# Editing an antibody Fv against dynein light chain

The binder covers a mostly helical surface of dynein light chain from Ascidiacea. One stretch of this surface is rich in lysine and histidine, while another presents several glutamates alongside a tyrosine and a phenylalanine. All structures and outcomes below are computed predictions, plausible but untested by experiment.

Target sequence: NQVKAEIKKKQVSGKLEKGILNIAKHAAKHCKTDKEKAEYIKGELDEEFGGPWNVIVGKKFGGVITHIPDHFIYFNIKAVFHLIYSTRNMKGVV

Starting Fv: VH: EVQLVESGGGLVQPGGSLRLSCAASGFTLSRKQMHWVRQATGKGLEWVSGILALDITLYPDSVKGRFTISRENAKNSLYLQMNSLRAGDTAVYYCARLRLFVYEPDYGKDVWGQGTTVTVSS VL: DIQMTQSPSTLSASVGDRVTITCRASQSIDDELAWYQQKPGKAPKLLIYKASNLLSGVPSRFSGSGSGTEFTLTISSLQPDDFATYYCKQYDDLITFGQGTKVEIK

Here is the predicted structure of the unmutated complex.
Amino acid sequence: NQVKAEIKKKQVSGKLEKGILNIAKHAAKHCKTDKEKAEYIKGELDEEFGGPWNVIVGKKFGGVITHIPDHFIYFNIKAVFHLIYSTRNMKGVV
Amino acid sequence: EVQLVESGGGLVQPGGSLRLSCAASGFTLSRKQMHWVRQATGKGLEWVSGILALDITLYPDSVKGRFTISRENAKNSLYLQMNSLRAGDTAVYYCARLRLFVYEPDYGKDVWGQGTTVTVSS
Amino acid sequence: DIQMTQSPSTLSASVGDRVTITCRASQSIDDELAWYQQKPGKAPKLLIYKASNLLSGVPSRFSGSGSGTEFTLTISSLQPDDFATYYCKQYDDLITFGQGTKVEIK
Repeated sequence: NQVKAEIKKKQVSGKLEKGILNIAKHAAKHCKTDKEKAEYIKGELDEEFGGPWNVIVGKKFGGVITHIPDHFIYFNIKAVFHLIYSTRNMKGVV
Repeated sequence: EVQLVESGGGLVQPGGSLRLSCAASGFTLSRKQMHWVRQATGKGLEWVSGILALDITLYPDSVKGRFTISRENAKNSLYLQMNSLRAGDTAVYYCARLRLFVYEPDYGKDVWGQGTTVTVSS
Repeated sequence: DIQMTQSPSTLSASVGDRVTITCRASQSIDDELAWYQQKPGKAPKLLIYKASNLLSGVPSRFSGSGSGTEFTLTISSLQPDDFATYYCKQYDDLITFGQGTKVEIK
């Protein structure tokens, strides 16, 4: 079955937004724990778009974060919330 | 120069096992999305396994439970353990660096090996 | 697993013809579809990603369209270099290739 994201708040668009949501969809299908989902999403984002990314996944949490422009999204897939952002833009991070 | 070189193919009886190896050079395969894709003579491409960042492994239903992908970062090598082999597993097996997600072409460039032939026959 | 069905299996065409190849997914894959070209003895070559995005260096006569379950690859004016086998690949859930479409000289 197809997994759908419900965006609550964002400052991101284009290929980056689509990539984040699709990577999170894959994590929802293939990972068992919230920690595994966070690790998977971070790893794929760092590889696909360059890093570093910060990823928080859970059913209930509070958070306040600072992010660089166009590098923030907060959304849920079913009951699982995803807070994803970057604090610096590191081209070619290895 | 970026290269992938497969080895370990051969002739095996149905029900047998083989372990394929893929040596990477010109890049570090750690954390890269690495895959095995097979192609029977005169037939289409079939993806048979992938290993992603954090060593998350993926399999289609056709090989799940029979094939195991792994890597050894110290040797910069990828492996495919194939058990309970069937005639339908006869193919050229390619090691590939390819992206499950293709959003940035610079990160999505394919690297393919030359292939190693597996023949399952009595 | 998601099945991908390509049609036709073989297509005979002449240089200059417009060629259309279709690919159908067993469930919606949104736009997570790629098209590959393969010539005998060579590795597949990526042509199109995200259903319609042409990879840099691929001739503009190639185009892709579709979303959901139905996708097309079009070659607007077939050239001698285009006689090859073409595969669609979904990457929405795992990876699945279509069976391929061999484009042959008429």

Numbering is sequential along each chain. Each mutant is made from, and compared with, the baseline, meaning the best design so far.

## 1. Light-chain D92Y

With light-chain D92Y, predicted binding suffers severely. In the baseline, this CDR-L3 aspartate forms salt bridges with target K25 and K29. Tyrosine is neutral and much larger, so it cannot pair with the lysines in the same way. The mutant cannot be placed reliably on the target, which leaves its contacts unknown, and the edit is dropped.

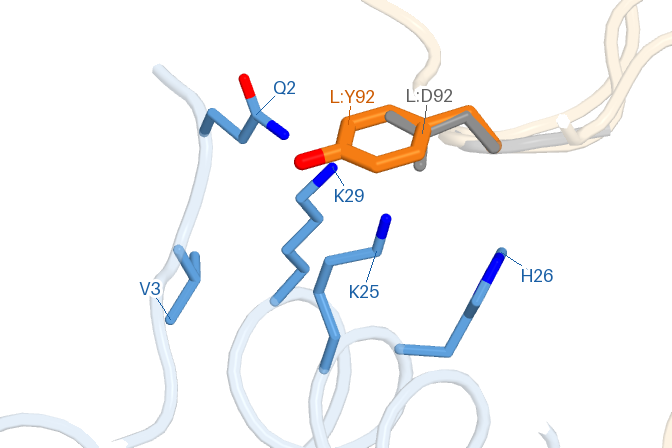
Light-chain D92Y laid onto the baseline pose near target K25, H26 and K29, with the old side chain gray, the new one orange and target residues blue. The close-ups each come from a single predicted structure, whose polar contacts are dashed; the discussion ignores those that don't recur across predictions.

## 2. Light-chain D92S

Following light-chain D92S, the modelled complex shows greatly impaired binding. Serine is small and polar but has no charge to offer target K25 and K29, and the pose is again uncertain. Since small and large replacements both fare badly, lost charge is a likelier cause than crowding. The aspartate stays.

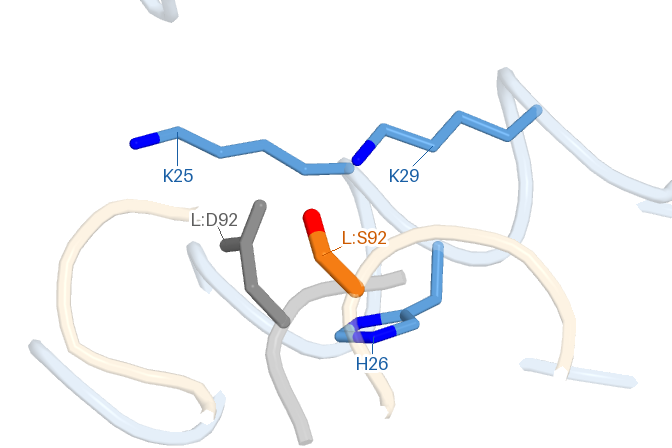
Light-chain D92S with target K25, H26 and K29.

## 3. Heavy-chain K32N

The heavy-chain K32N mutant is predicted to be a worse binder than the baseline. The CDR-H1 lysine rests against target E47, whereas the mutant has no dependable pose. Asparagine is shorter and neutral, and may complement this acidic region less well. The starting design remains the baseline.

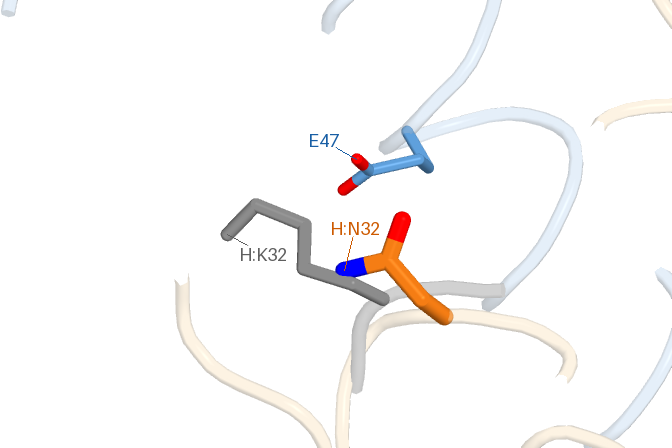
Heavy-chain K32N with target E47.

## 4. Heavy-chain L54A

In the case of heavy-chain L54A, predicted binding improves. The CDR-H2 leucine lies against target E39 and Y40, while alanine touches only E39. Heavy-chain Q33 and Y103 gain packing against target E44 and I23, respectively, although heavy-chain R99 loses its salt bridge to target E47 and heavy-chain L100 leaves target H26. A smaller side chain may let the loop settle more comfortably against the helix. This mutant becomes the baseline.

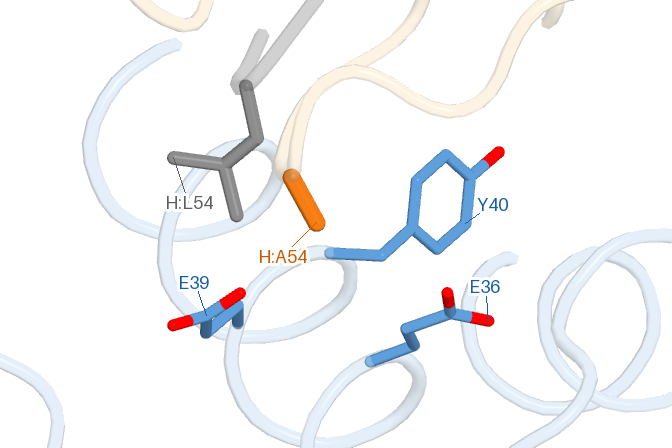
Heavy-chain L54A with target E36, E39 and Y40.

## 5. Heavy-chain L98W

Following heavy-chain L98W, the complex shows essentially unchanged computed binding. Neither leucine nor tryptophan at this CDR-H3 position touches the target consistently, which may explain the tolerance. Heavy-chain Y103 loses packing against target N22 and I23, and light-chain D30 loses a salt bridge to target K25, without evident cost. The edit is not kept.

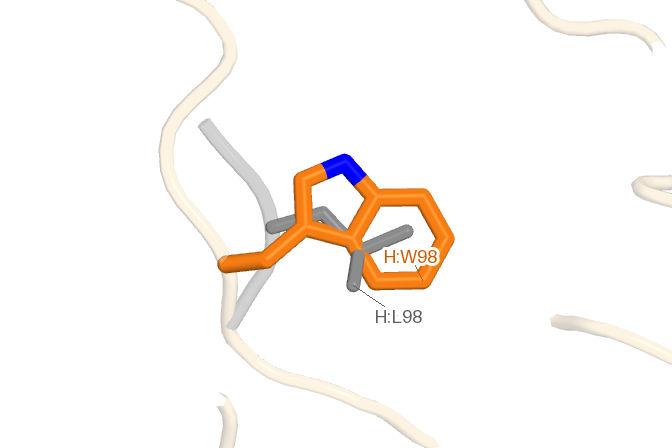
Heavy-chain L98W, with no target residue near enough to draw.

## 6. Heavy-chain E104I

As modelled, the heavy-chain E104I mutant looks like neither a better nor a worse binder than the baseline. A backbone hydrogen bond to target E48 gives way to packing against target E48 and F49, while heavy-chain Y103 loses touch with target I23. The new nonpolar contacts may roughly offset these losses. The glutamate is retained.

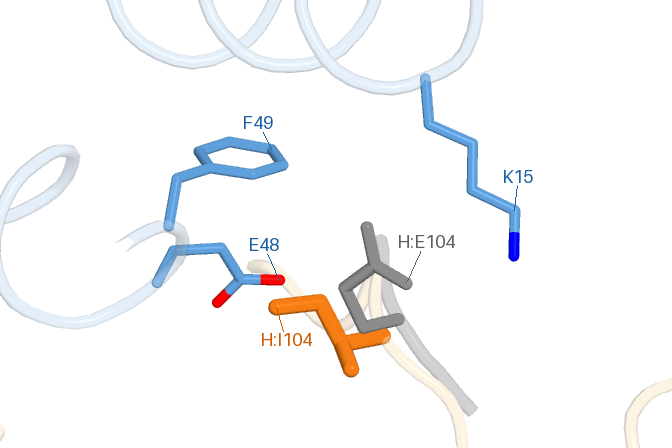
Heavy-chain E104I with target K15, E48 and F49.

## 7. Heavy-chain L52A

For heavy-chain L52A, binding is expected to improve. Alanine meets target Y40 as leucine does, so the extra bulk appears unnecessary. Heavy-chain F101 gains contact with target N22, heavy-chain Y103 trades packing against target N22 and I23 for K18, and light-chain D93 gains a hydrogen bond to target H30. The salt bridge between light-chain D30 and target K25 is lost. The benefit may come from a reseating of the wider interface, and the edit is carried forward.

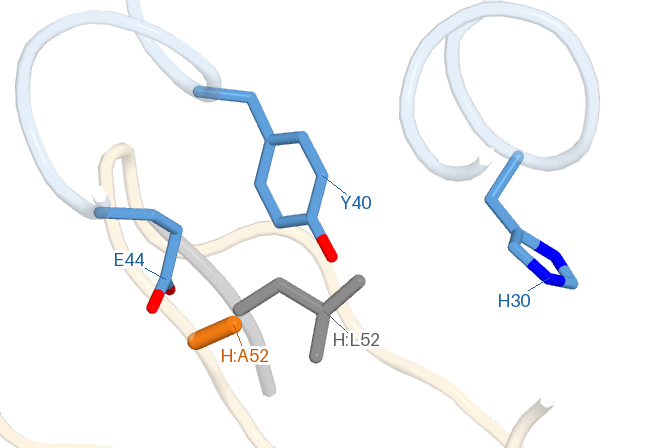
Heavy-chain L52A with target H30, Y40 and E44.

## 8. Heavy-chain L58P

After heavy-chain L58P, the complex shows impaired predicted binding. Leucine sits against target H30, but proline makes no lasting contact. Light-chain D93 also loses its hydrogen bond to that histidine, though light-chain E32 gains one to target H26. Reduced contact with the former histidine probably contributes, and proline may also strain the backbone. The edit is discarded.

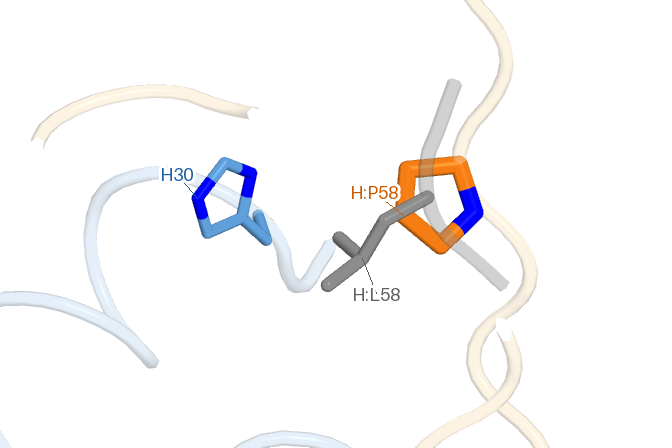
Heavy-chain L58P with target H30.

## 9. Light-chain D93W

The light-chain D93W mutant looks, by prediction, like a weaker binder than the baseline. Aspartate contacts target K29, forms a salt bridge with it and hydrogen-bonds to target H30. Tryptophan lies against both residues but makes neither polar interaction, and light-chain L94 loses contact with target H30. Bulk seems a poor substitute for charge here, and the baseline stands.

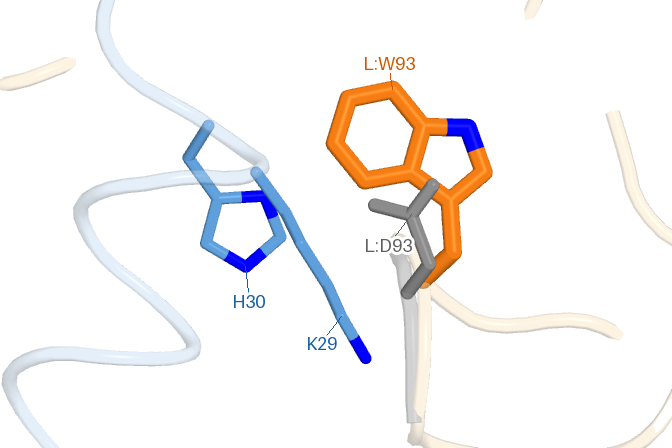
Light-chain D93W with target K29 and H30, the old binder laid onto the new pose.

## 10. Heavy-chain P105S

With heavy-chain P105S, computed binding improves. Neither residue engages the target persistently, so the effect is presumably indirect: replacing a rigid proline may let CDR-H3 adjust. Heavy-chain E104 gains packing against target F49 and light-chain E32 gains a hydrogen bond to target H26, while light-chain D93 loses its bond to target H30. The edit joins the baseline.

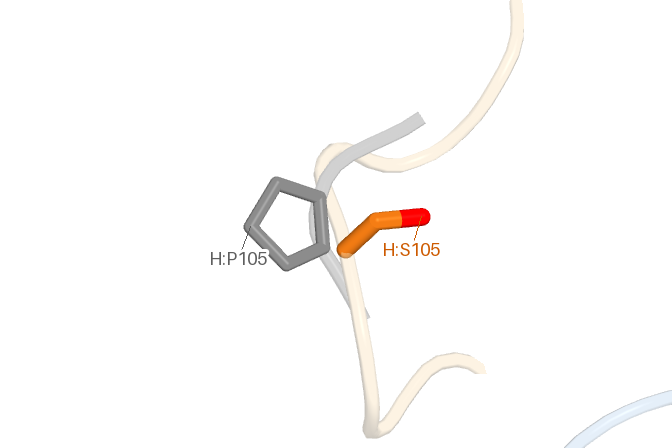
Heavy-chain P105S, with no target residue close enough to show.

## 11. Heavy-chain A53G

Following heavy-chain A53G, the complex is predicted to bind far more weakly. Alanine fits against target G43 and E44 and makes a backbone hydrogen bond to E44. Glycine only grazes that glutamate, and heavy-chain Y103 loses contact with target K18. The methyl group probably fills the space over the target's glycine and steadies CDR-H2. The alanine is kept.

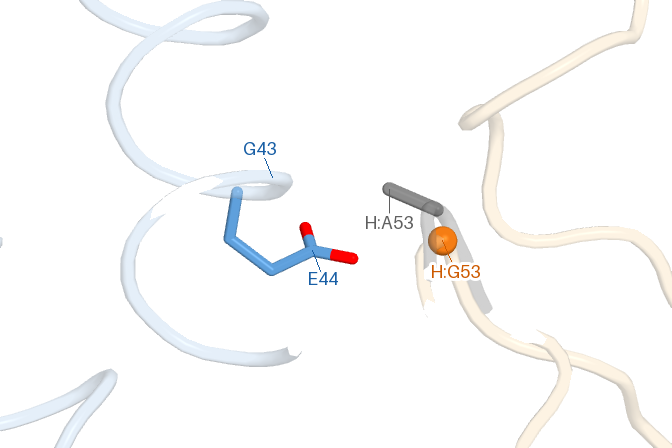
Heavy-chain A53G with target G43 and E44.

## 12. Heavy-chain Q33I

The modelled heavy-chain Q33I mutant looks like a much worse binder than the baseline. Glutamine both touches and hydrogen-bonds to target E44, whereas isoleucine offers only packing against target Y40 and E44. Heavy-chain A53 also loses its hold on target E44, and heavy-chain I56 leaves target Y40. New contacts from heavy-chain Y107 to target E47 and E48 do not compensate, plausibly because a covered carboxylate needs polar partners. The edit is dropped.

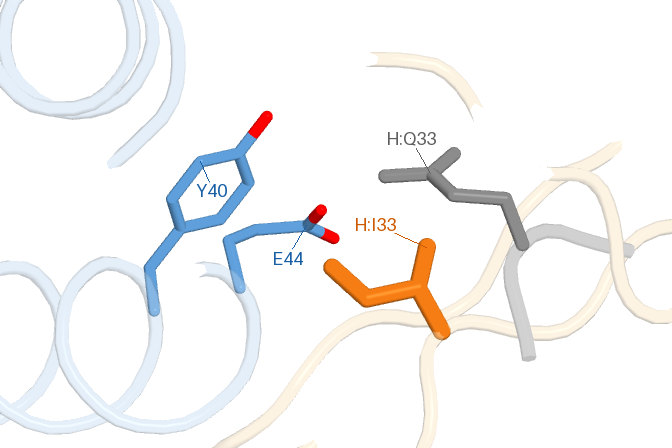
Heavy-chain Q33I with target Y40 and E44.

## 13. Light-chain L94Y

In the case of light-chain L94Y, predicted binding improves. Tyrosine preserves the leucine's packing against target H30, and the position gains a backbone hydrogen bond to the same residue. The aromatic ring may seat CDR-L3 against the histidine in a way that favors this bond. This mutant becomes the baseline.

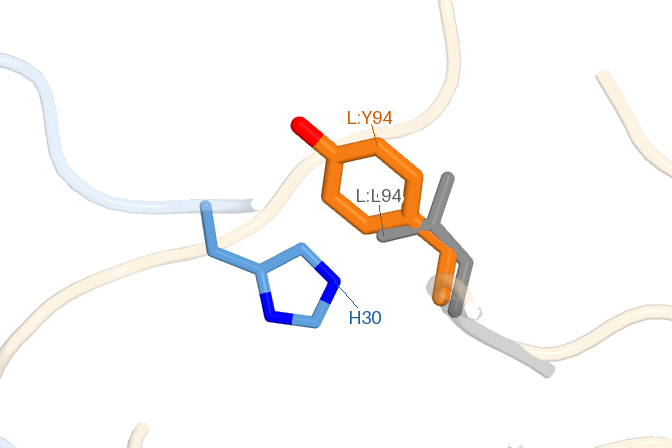
Light-chain L94Y with target H30.

## 14. Heavy-chain K32A

After heavy-chain K32A, the complex shows sharply impaired computed binding. The lysine only brushes target E47 in this baseline, and alanine makes no sustained contact, a difference that hardly explains the outcome. However, heavy-chain Q33 loses packing against target E44, and heavy-chain A53 loses its backbone bond to that glutamate while gaining contact with target Y40. Heavy-chain I56 exchanges target Y40 for C31. As asparagine also fares poorly, the lysine may support neighboring residues or supply useful charge. It stays.

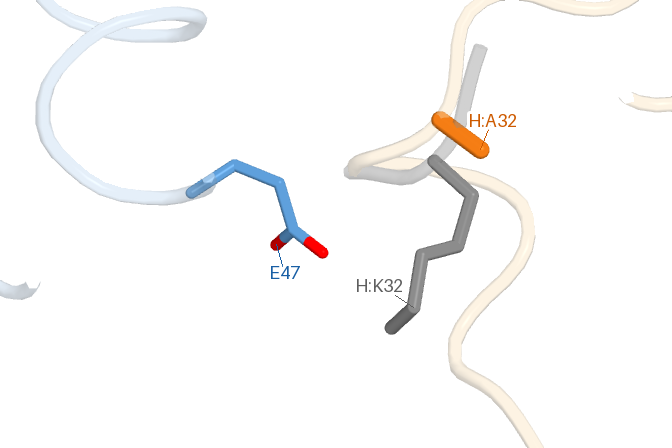
Heavy-chain K32A with target E47.

## 15. Heavy-chain Y103F

The heavy-chain Y103F mutant is predicted to be a far worse binder than the baseline. Tyrosine lies against target K18, G19, E48 and F49 and hydrogen-bonds to target N22. Phenylalanine keeps a backbone bond to target E48 and most of the packing, exchanging target K18 for N22 and I23, but loses the bond to N22. Backbone bonds from heavy-chain E104 to target E48 and from light-chain Y94 to target H30 also disappear. The hydroxyl likely helps position the loop, and the tyrosine is retained.

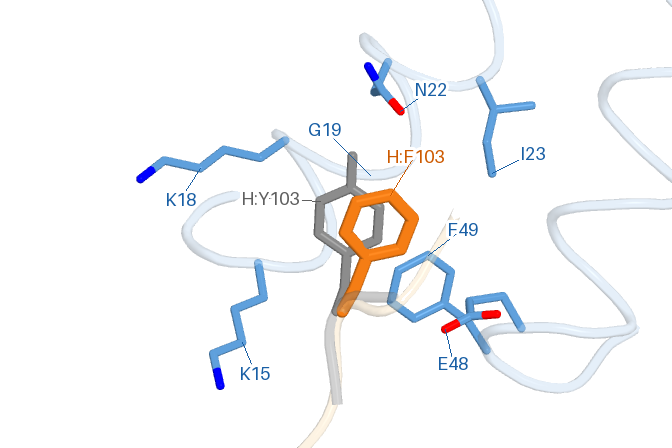
Heavy-chain Y103F with target K18, G19, N22, I23, E48 and F49.

## The resulting design

The best design carries heavy-chain L52A+L54A+P105S and light-chain L94Y. Its predicted binding is far better than that of the starting Fv, and its interface is modelled with confidence.

Final Fv: VH: EVQLVESGGGLVQPGGSLRLSCAASGFTLSRKQMHWVRQATGKGLEWVSGIAAADITLYPDSVKGRFTISRENAKNSLYLQMNSLRAGDTAVYYCARLRLFVYESDYGKDVWGQGTTVTVSS VL: DIQMTQSPSTLSASVGDRVTITCRASQSIDDELAWYQQKPGKAPKLLIYKASNLLSGVPSRFSGSGSGTEFTLTISSLQPDDFATYYCKQYDDYITFGQGTKVEIK

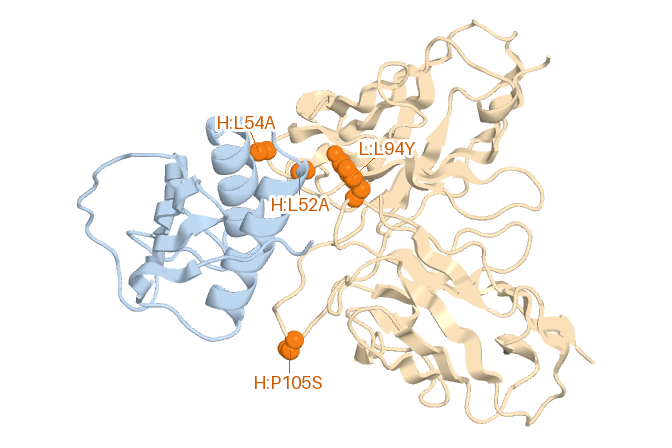
The whole final complex, with the target pale blue, the binder pale orange and side chains that differ from the start as orange spheres.

## What this target wants from a binder

Along the target's acidic stretch, the predictions favor small side chains and polar partners for target E44. Alanine is preferred to leucine at heavy-chain 52 and 54, and to glycine at heavy-chain 53. Heavy-chain Q33 supplies a hydrogen bond to that glutamate, and lysine is favored at heavy-chain 32 despite little direct contact.

In CDR-H3, they favor tyrosine at heavy-chain 103, with its hydroxyl available to target N22, and serine over proline at heavy-chain 105. Heavy-chain F101 spans target I23, H26, Y40 and E44, and heavy-chain R99 pairs with target E48, although no mutant tests either position.

Around target K25, K29 and H30, they favor aspartates at light-chain 92 and 93, with light-chain Y94 and heavy-chain L58 against the histidine. The changes to avoid, on these predictions, are neutralizing those aspartates or heavy-chain K32, removing the hydrogen-bond partners of target E44 and N22, and placing glycine at heavy-chain 53 or proline at heavy-chain 58.